# Substitutions in an antibody Fv against a DUF6075 family protein

Our target was a DUF6075 family protein from Halalkalibacter alkalisediminis.

Target sequence: MFLSYEHEKAFFSIREEAAGKYKNNKEYMSVAFLMAGNEELKQKMKPYFDMDEGFFKSALMFEKEDFSTSLQVMAKLAVHLFNNNETVDPLDLIGYLDEDNFELALQVIKFRKYGLDQGYTAKDGNMMIR

Starting Fv, numbered sequentially along each chain: VH: QVQLVQSGAEVKKPGSSVKVSCKASGGDEEISVYSWVRQAPGQGLEWMGSIVFFFDNANYAQKFQGRVTITADESTSTAYMELSSLRSEDTAVYYCARRTLNTQQHWGQGTLVTVSS VL: DIQMTQSPSSVSASVGDRVTITCRASQGISFRLNWYQQKPGKAPKLLIYAASKLQSGVPSRFSGSGSGTDFTLTISSLQPEDFATYYCQQRNDGKTFGQGTKVEIK

Structure prediction before any mutation:
Amino acid sequence: MFLSYEHEKAFFSIREEAAGKYKNNKEYMSVAFLMAGNEELKQKMKPYFDMDEGFFKSALMFEKEDFSTSLQVMAKLAVHLFNNNETVDPLDLIGYLDEDNFELALQVIKFRKYGLDQGYTAKDGNMMIR
Amino acid sequence: QVQLVQSGAEVKKPGSSVKVSCKASGGDEEISVYSWVRQAPGQGLEWMGSIVFFFDNANYAQKFQGRVTITADESTSTAYMELSSLRSEDTAVYYCARRTLNTQQHWGQGTLVTVSS
Amino acid sequence: DIQMTQSPSSVSASVGDRVTITCRASQGISFRLNWYQQKPGKAPKLLIYAASKLQSGVPSRFSGSGSGTDFTLTISSLQPEDFATYYCQQRNDGKTFGQGTKVEIK
């Protein structure tokens, strides 16, 4: 479920920028889902994430970017869901994330499992997770 | 400012191969994508393929799959395009183009490859 | 395989005229379309990306519009230096070009 109408609008805006083969790819769209829900995370990850040629330069991202502890957990979650090149301990999600980022993390995990075909529609900002 | 300099014109026999180089200068160490586009005399533009620097990840147009190889040497900031099994219809100007993730785009001067028997 | 069809194939216009070039995709490509200008003997130059975004250094008389399958490049007031061939290119699946539109100054 999108966290808000603003999250959903941002997600579909990012999705529209993607080449066709990535628009329904749950690995790429999970990264887009996270970026849409956290503007600082988006600003730090977007320079390394390309949906025209299809790549995520996550190693360079961690080398060049200065993440707070909580944003680093979120960035590792993005990479984990993308290609499993990072790992995320569930206790790190619980211990380091505020309520908004924790909910975003839970929802992207559900999104990675189900994709766009189930339960992810905005109907007035009160979406239900199925 | 980034400048792309391509290798010089070549005359080739049918059935041979050609390798065109594209050297970048004046740029920085940004992530970049190099594309190869050709243009036969009096004809339109035709995309051949691309490579992302530092990933050794090349994408090819289906028409050229199996005949074209695009490579990169990041230590010299040079991209290469090799086309094998040349035919007369491969006579064209071959362009390289470089884009960065911030959408800046630069083109080389073009390399004429003439295939004649 | 996405086919791009430009029209017209050529246009002859006077300085100051409004010139419109269209590009049609064989299937939906969202906003993933570029416009290029090519002068004789020169490499192409990117004018417009993402259907409507003006590349840095391109005069504001150039504009792009459209989404899905139908796209338009407009030159609001044609200048002598705008004599060139114009190409669209889709980037949704592959990177195919249209066949080109030649703009000639009367």

Every structure and binding outcome you will meet here was computed rather than measured.

## Light-chain F31K

We began with F31K in CDR-L1, where light-chain Phe31 only grazed the target's Glu16. Against the target, this made for a better predicted binder. The lysine also only grazed Glu16, but a positive charge plausibly suited that acidic neighbor better than an aromatic ring. This variant became the template, our best design so far.

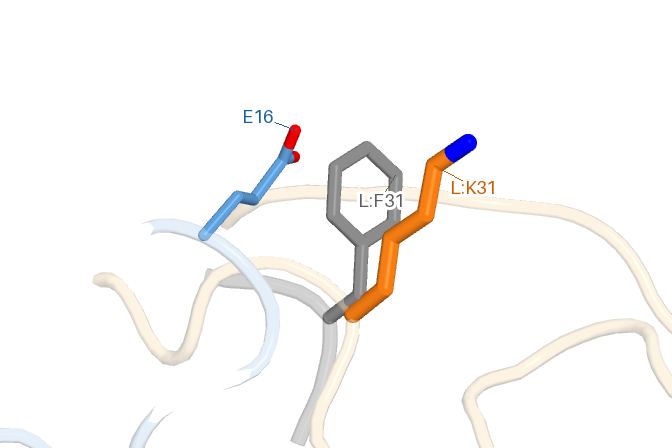
Light-chain F31K beside target Glu16, with the old side chain gray, the new one orange and target residues blue. Dashes in these pictures mark polar contacts in a single prediction; a bond that most other predictions lack is treated as absent in the text.

## Heavy-chain S50N and light-chain R32L

Heavy-chain Ser50, in CDR-H2, hydrogen-bonded to target Glu53. Light-chain Arg32, in CDR-L1, lay along target Glu17 to Ala19 and formed a salt bridge with Asp52. Here's my read on S50N with R32L: probably a loss in affinity. Asn50 kept its bond, but Leu32 reached only Glu17 and Ala19, and heavy-chain Asn59 let go of Glu53. Either substitution could have been responsible, and neither was kept.

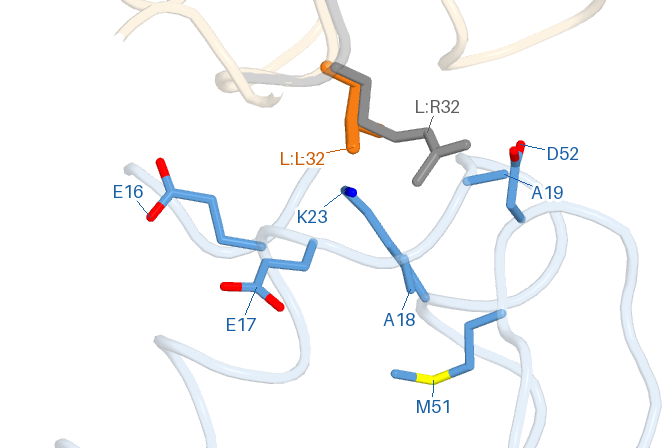
Light-chain R32L with target Glu17, Ala18, Ala19 and Asp52.

## Heavy-chain N57K and light-chain R32A

Next, R32A removed that same arginine, while N57K replaced a CDR-H2 asparagine with no lasting target contact. This variant was predicted to be a far better binder than the template. Heavy-chain Lys57 hydrogen-bonded to the backbone of target Glu53 and Gly54. Ala32 made little contact, but light-chain Lys31 gained a backbone hydrogen bond with Glu16. Perhaps the smaller residue let CDR-L1 settle closer, though we could not divide the credit. Both substitutions entered the template.

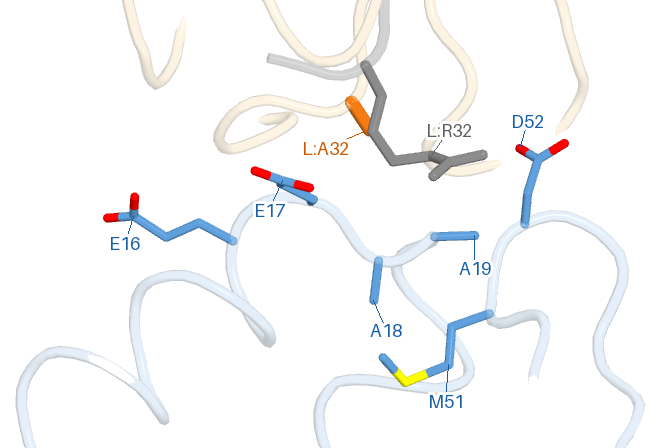
Light-chain R32A with target Glu16 to Ala19 and Asp52.

## Light-chain S30W

Light-chain Ser30 rested against target Glu16. S30W made for a much worse binder in the prediction. The tryptophan reached target Arg15, Lys23, Ala122 and Gly125, while light-chain Lys31 lost its backbone bond to Glu16. The bulky ring probably displaced the loop, so the serine stayed.

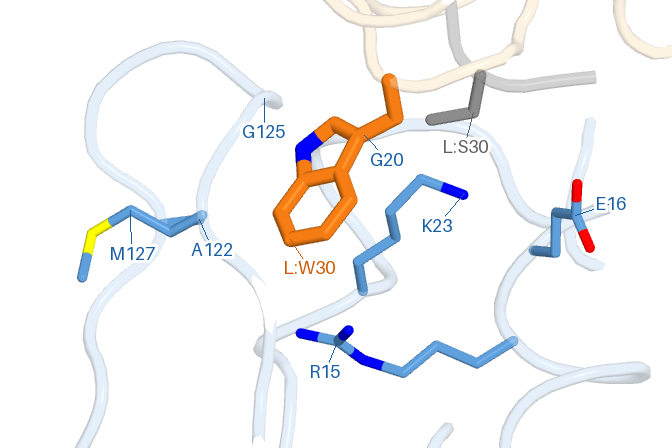
Light-chain S30W with target Arg15, Glu16, Lys23, Ala122 and Gly125.

## Light-chain K31S and A32L

By now, light-chain Lys31 held target Glu16 through both a backbone bond and a salt bridge, while Ala32 skimmed Glu16 to Ala18. My read on K31S with A32L was a probable loss in affinity. Ser31 made no stable contact, and although Leu32 touched Glu17, light-chain Ala50 and Lys53 lost it. The missing charge, the added bulk or both may have loosened this edge. We kept the template.

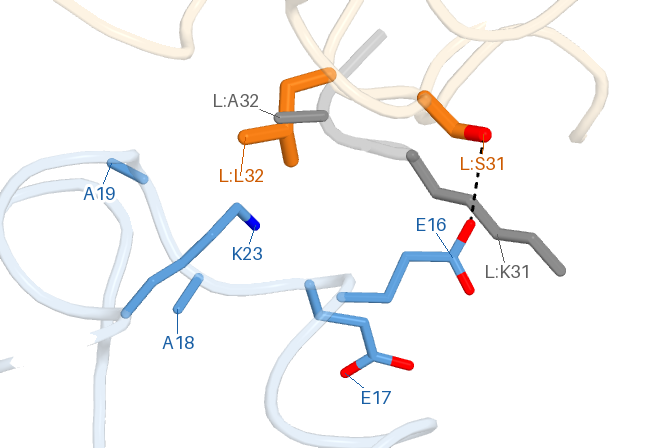
Light-chain K31S and A32L with target Glu16 to Ala19.

## Heavy-chain V33S and light-chain R91V

Heavy-chain Val33, in CDR-H1, sat against target Glu53 and Phe55. Light-chain Arg91, in CDR-L3, formed salt bridges with target Asp52 and Glu53. With V33S and R91V, the variant was predicted to bind far worse than the template. It could not be placed reliably on the target, so I have no new contacts to offer. Losing nonpolar packing, a charge partner or both could explain it, and the pair was dropped.

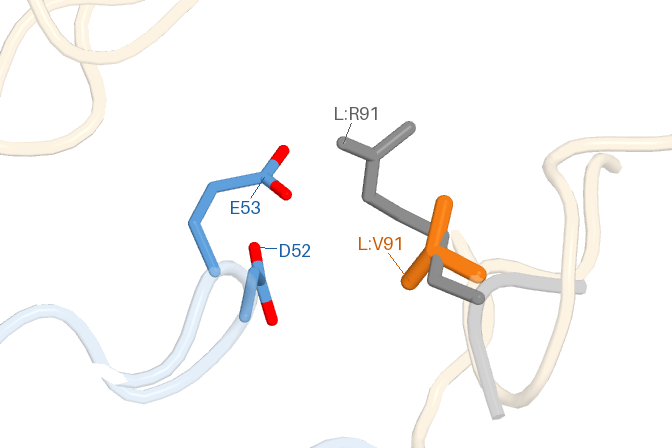
Light-chain R91V with target Asp52 and Glu53.

## Heavy-chain S50K

S50K put a positive charge where heavy-chain Ser50 hydrogen-bonded to target Glu53. This made for a far worse predicted binder. Lys50 did form a salt bridge with Glu53, but heavy-chain Asn59 lost its bond to that residue, and heavy-chain Lys57 lost its bond to Gly54. I suspect the lysine was too long for the site and disturbed its neighbors. Ser50 remained.

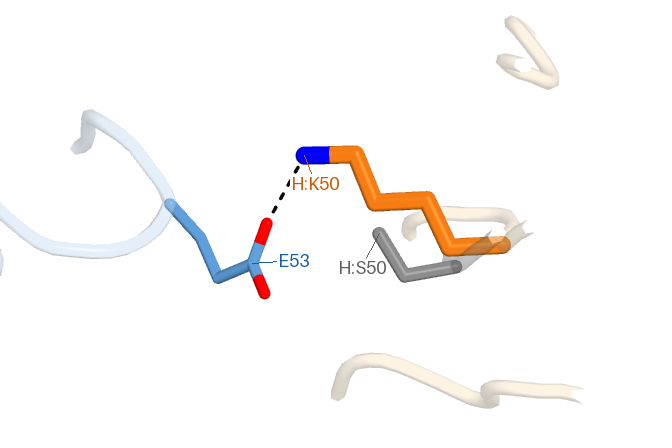
Heavy-chain S50K with target Glu53.

## Heavy-chain N102T

Heavy-chain Asn102, in CDR-H3, had no persistent contact with the target. My read on N102T was probably no real difference in affinity. The threonine found no partner either, which suggested that this position contributed little. The template stood.

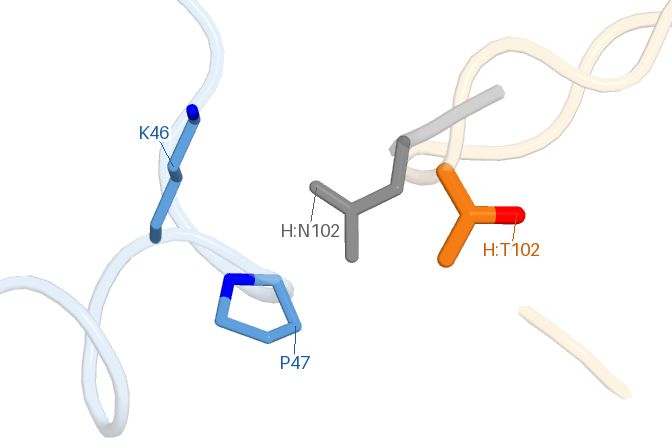
Heavy-chain N102T with target Lys46 and Pro47.

## Heavy-chain V33I

V33I slightly enlarged the heavy-chain valine lying against target Glu53 and Phe55. The variant was predicted to be about as good a binder as the template. Isoleucine touched the same residues, so the site apparently had room for an extra carbon without rewarding it. We stayed with valine.

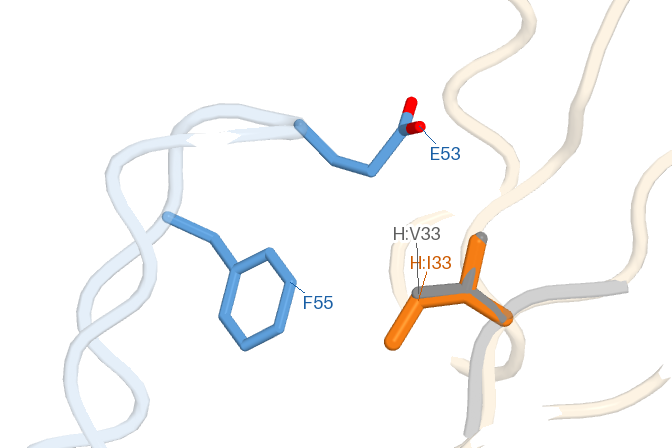
Heavy-chain V33I with target Glu53 and Phe55.

## Heavy-chain R99L

Heavy-chain Arg99, in CDR-H3, formed salt bridges with target Asp50 and Asp52. R99L made for a far worse predicted binder, and the modelling found no dependable arrangement for the complex. Leucine cannot pair with carboxylates, so I inferred that this acidic loop needed a positive partner here. The arginine stayed.

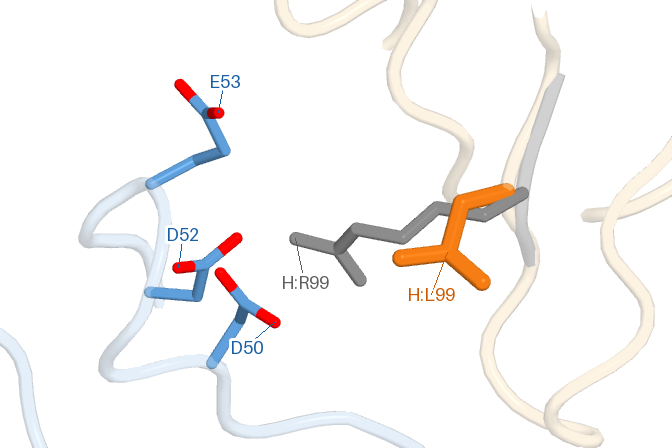
Heavy-chain R99L, laid onto the earlier design's pose, with target Asp50, Asp52 and Glu53.

## Heavy-chain F54S and F55L

In CDR-H2, heavy-chain Phe54 brushed target Lys57, and heavy-chain Phe55 leaned on the target's Phe55 and Lys57. I read F54S with F55L as probably no real change in affinity. Ser54 hydrogen-bonded to target Lys57, and Leu55 kept the old packing partners. Neither ring seemed essential, but the template was unchanged.

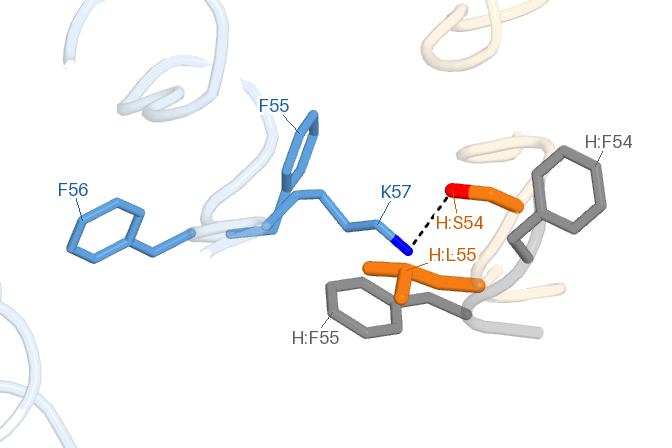
Heavy-chain F54S and F55L with target Phe55, Phe56 and Lys57.

## Light-chain A50P

Light-chain Ala50, in CDR-L2, nestled against target Glu17. The A50P variant was predicted to bind worse than the template. Proline made only glancing contact, and although light-chain Ala51 and Arg91 picked up Glu17, the salt bridges from light-chain Lys31 to Glu16 and Lys53 to Glu17 disappeared. The rigid ring may have shifted the loop. Alanine was retained.

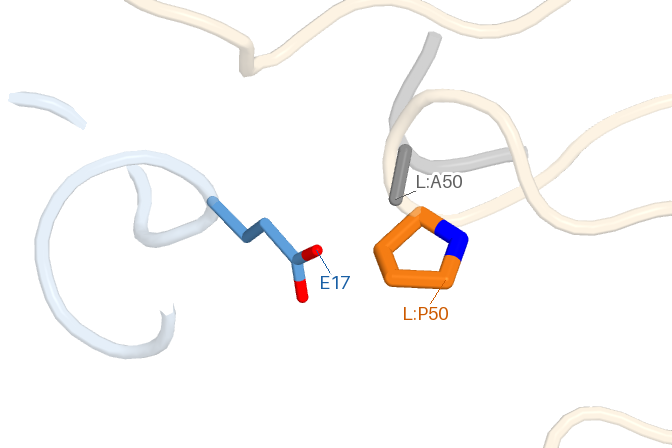
Light-chain A50P with target Glu17.

## Heavy-chain S50N

S50N now came alone, again replacing the heavy-chain serine bonded to target Glu53. It left predicted binding essentially unchanged. Asparagine kept the hydrogen bond, while Glu53 traded light-chain Arg91 for Lys95 as a salt-bridge partner. A compact polar residue seemed sufficient. This also cast suspicion on R32L in the earlier pair, although the template had changed since then. We kept serine.

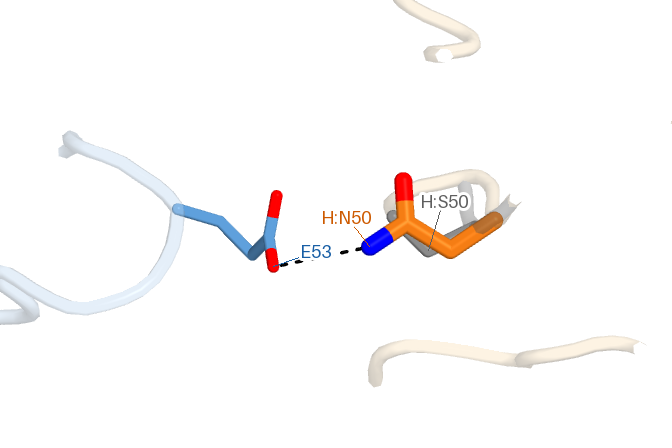
Heavy-chain S50N with target Glu53.

## Heavy-chain F55D

F55D placed an acid where heavy-chain Phe55 lay against the target's Phe55 and Lys57. Here's my read: probably a gain in affinity. Asp55 only just reached target Lys57, and heavy-chain Val52 gained contact with Glu53, as it had in several variants that did not improve. The contacts therefore explained little, though longer-range attraction to the lysine may have helped. F55D joined the template.

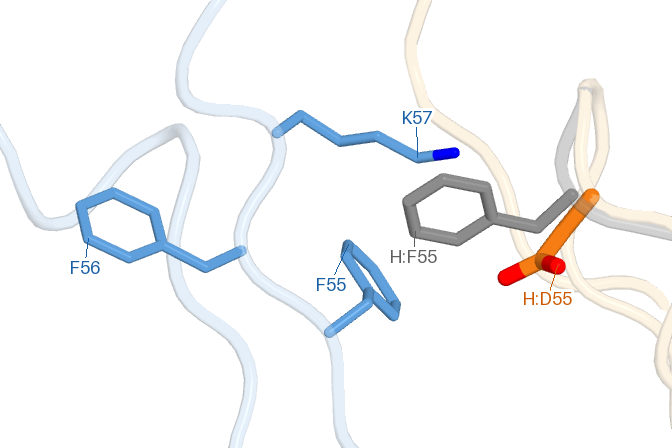
Heavy-chain F55D with target Phe55, Phe56 and Lys57.

## Heavy-chain R99H and light-chain S30D

R99H replaced the heavy-chain arginine paired with target Asp50 and Asp52, and S30D replaced the light-chain serine against target Glu16. The variant was predicted to be a far worse binder than the template, with no trustworthy placement on the target. Histidine is shorter and mostly neutral, and aspartate could repel Glu16, so either might have done the damage. Neither was carried forward.

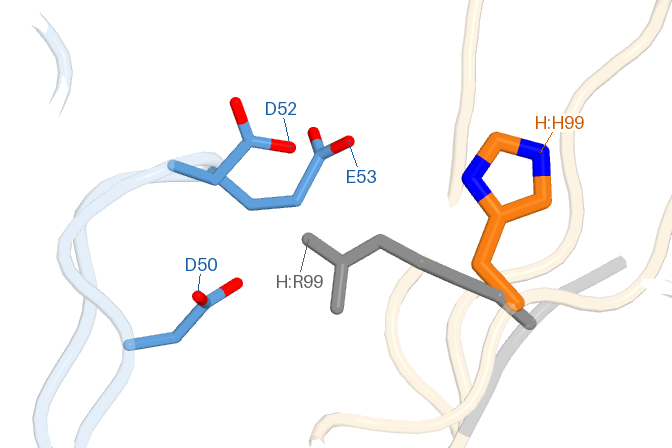
Heavy-chain R99H with target Asp50, Asp52 and Glu53.

## Heavy-chain R99K and light-chain N92E

R99K changed the same heavy-chain arginine. N92E changed a light-chain CDR-L3 asparagine that hydrogen-bonded to target Lys23 and the backbone of Gly20. Together they made for a virtually unchanged predicted binder. Lys99 preserved the salt bridges to Asp50 and Asp52, supporting the idea that a long, positive side chain was what mattered. Glu92 kept the Gly20 bonds and formed a salt bridge with Lys23, while heavy-chain Ile31 lost much of its packing. The template stood.

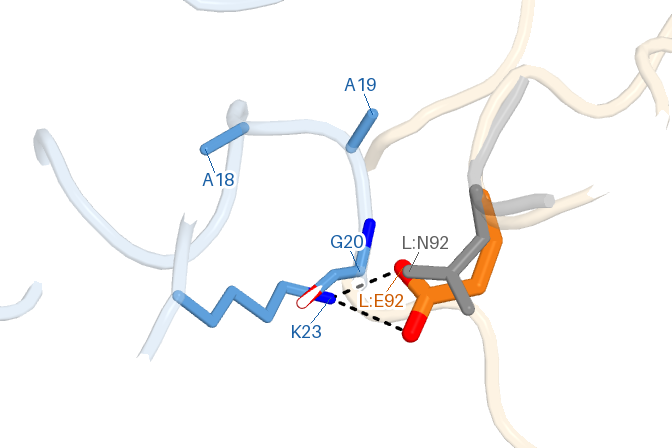
Light-chain N92E with target Ala18, Ala19, Gly20 and Lys23.

## The resulting design

The best design carried light-chain F31K and R32A with heavy-chain N57K and F55D. It had a confidently modelled interface and was predicted to bind far better than the starting Fv.

Final sequence: VH: QVQLVQSGAEVKKPGSSVKVSCKASGGDEEISVYSWVRQAPGQGLEWMGSIVFFDDKANYAQKFQGRVTITADESTSTAYMELSSLRSEDTAVYYCARRTLNTQQHWGQGTLVTVSS VL: DIQMTQSPSSVSASVGDRVTITCRASQGISKALNWYQQKPGKAPKLLIYAASKLQSGVPSRFSGSGSGTDFTLTISSLQPEDFATYYCQQRNDGKTFGQGTKVEIK

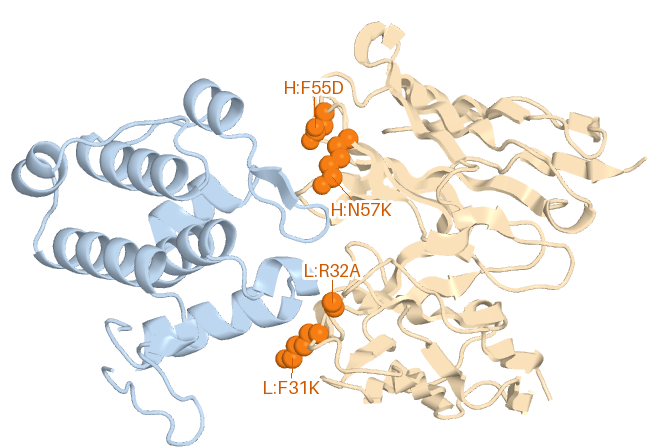
The whole final complex, with the target pale blue, the binder pale orange and side chains that differ from the start as orange spheres.

## What this target wants from a binder

Above all, the predictions favored positive partners for the target's acidic loop of Asp50, Asp52 and Glu53. Heavy-chain position 99 needed arginine or lysine, backed by light-chain Arg91 and Lys95. Glu53 suited compact hydrogen-bonding partners, namely heavy-chain Asn59 and serine or asparagine at position 50. Beside them, heavy-chain Ile31, Val33, Val52 and Leu101 supplied aliphatic packing around target Phe55.

Along the target's Glu16 and Glu17, the models favored light-chain Lys31 and Lys53 among small residues at positions 30, 32 and 50, with light-chain Asn92 holding Gly20 and Lys23. They also preferred aspartate to phenylalanine at heavy-chain position 55. Support for light-chain Ala32 and heavy-chain Lys57 came only as a pair.

The predictions argued against an uncharged residue at heavy-chain 99, lysine at heavy-chain 50, tryptophan at light-chain 30, proline at light-chain 50 and, less certainly, leucine at light-chain 32. In these models, a new contact was worth little when it cost the neighboring residues theirs.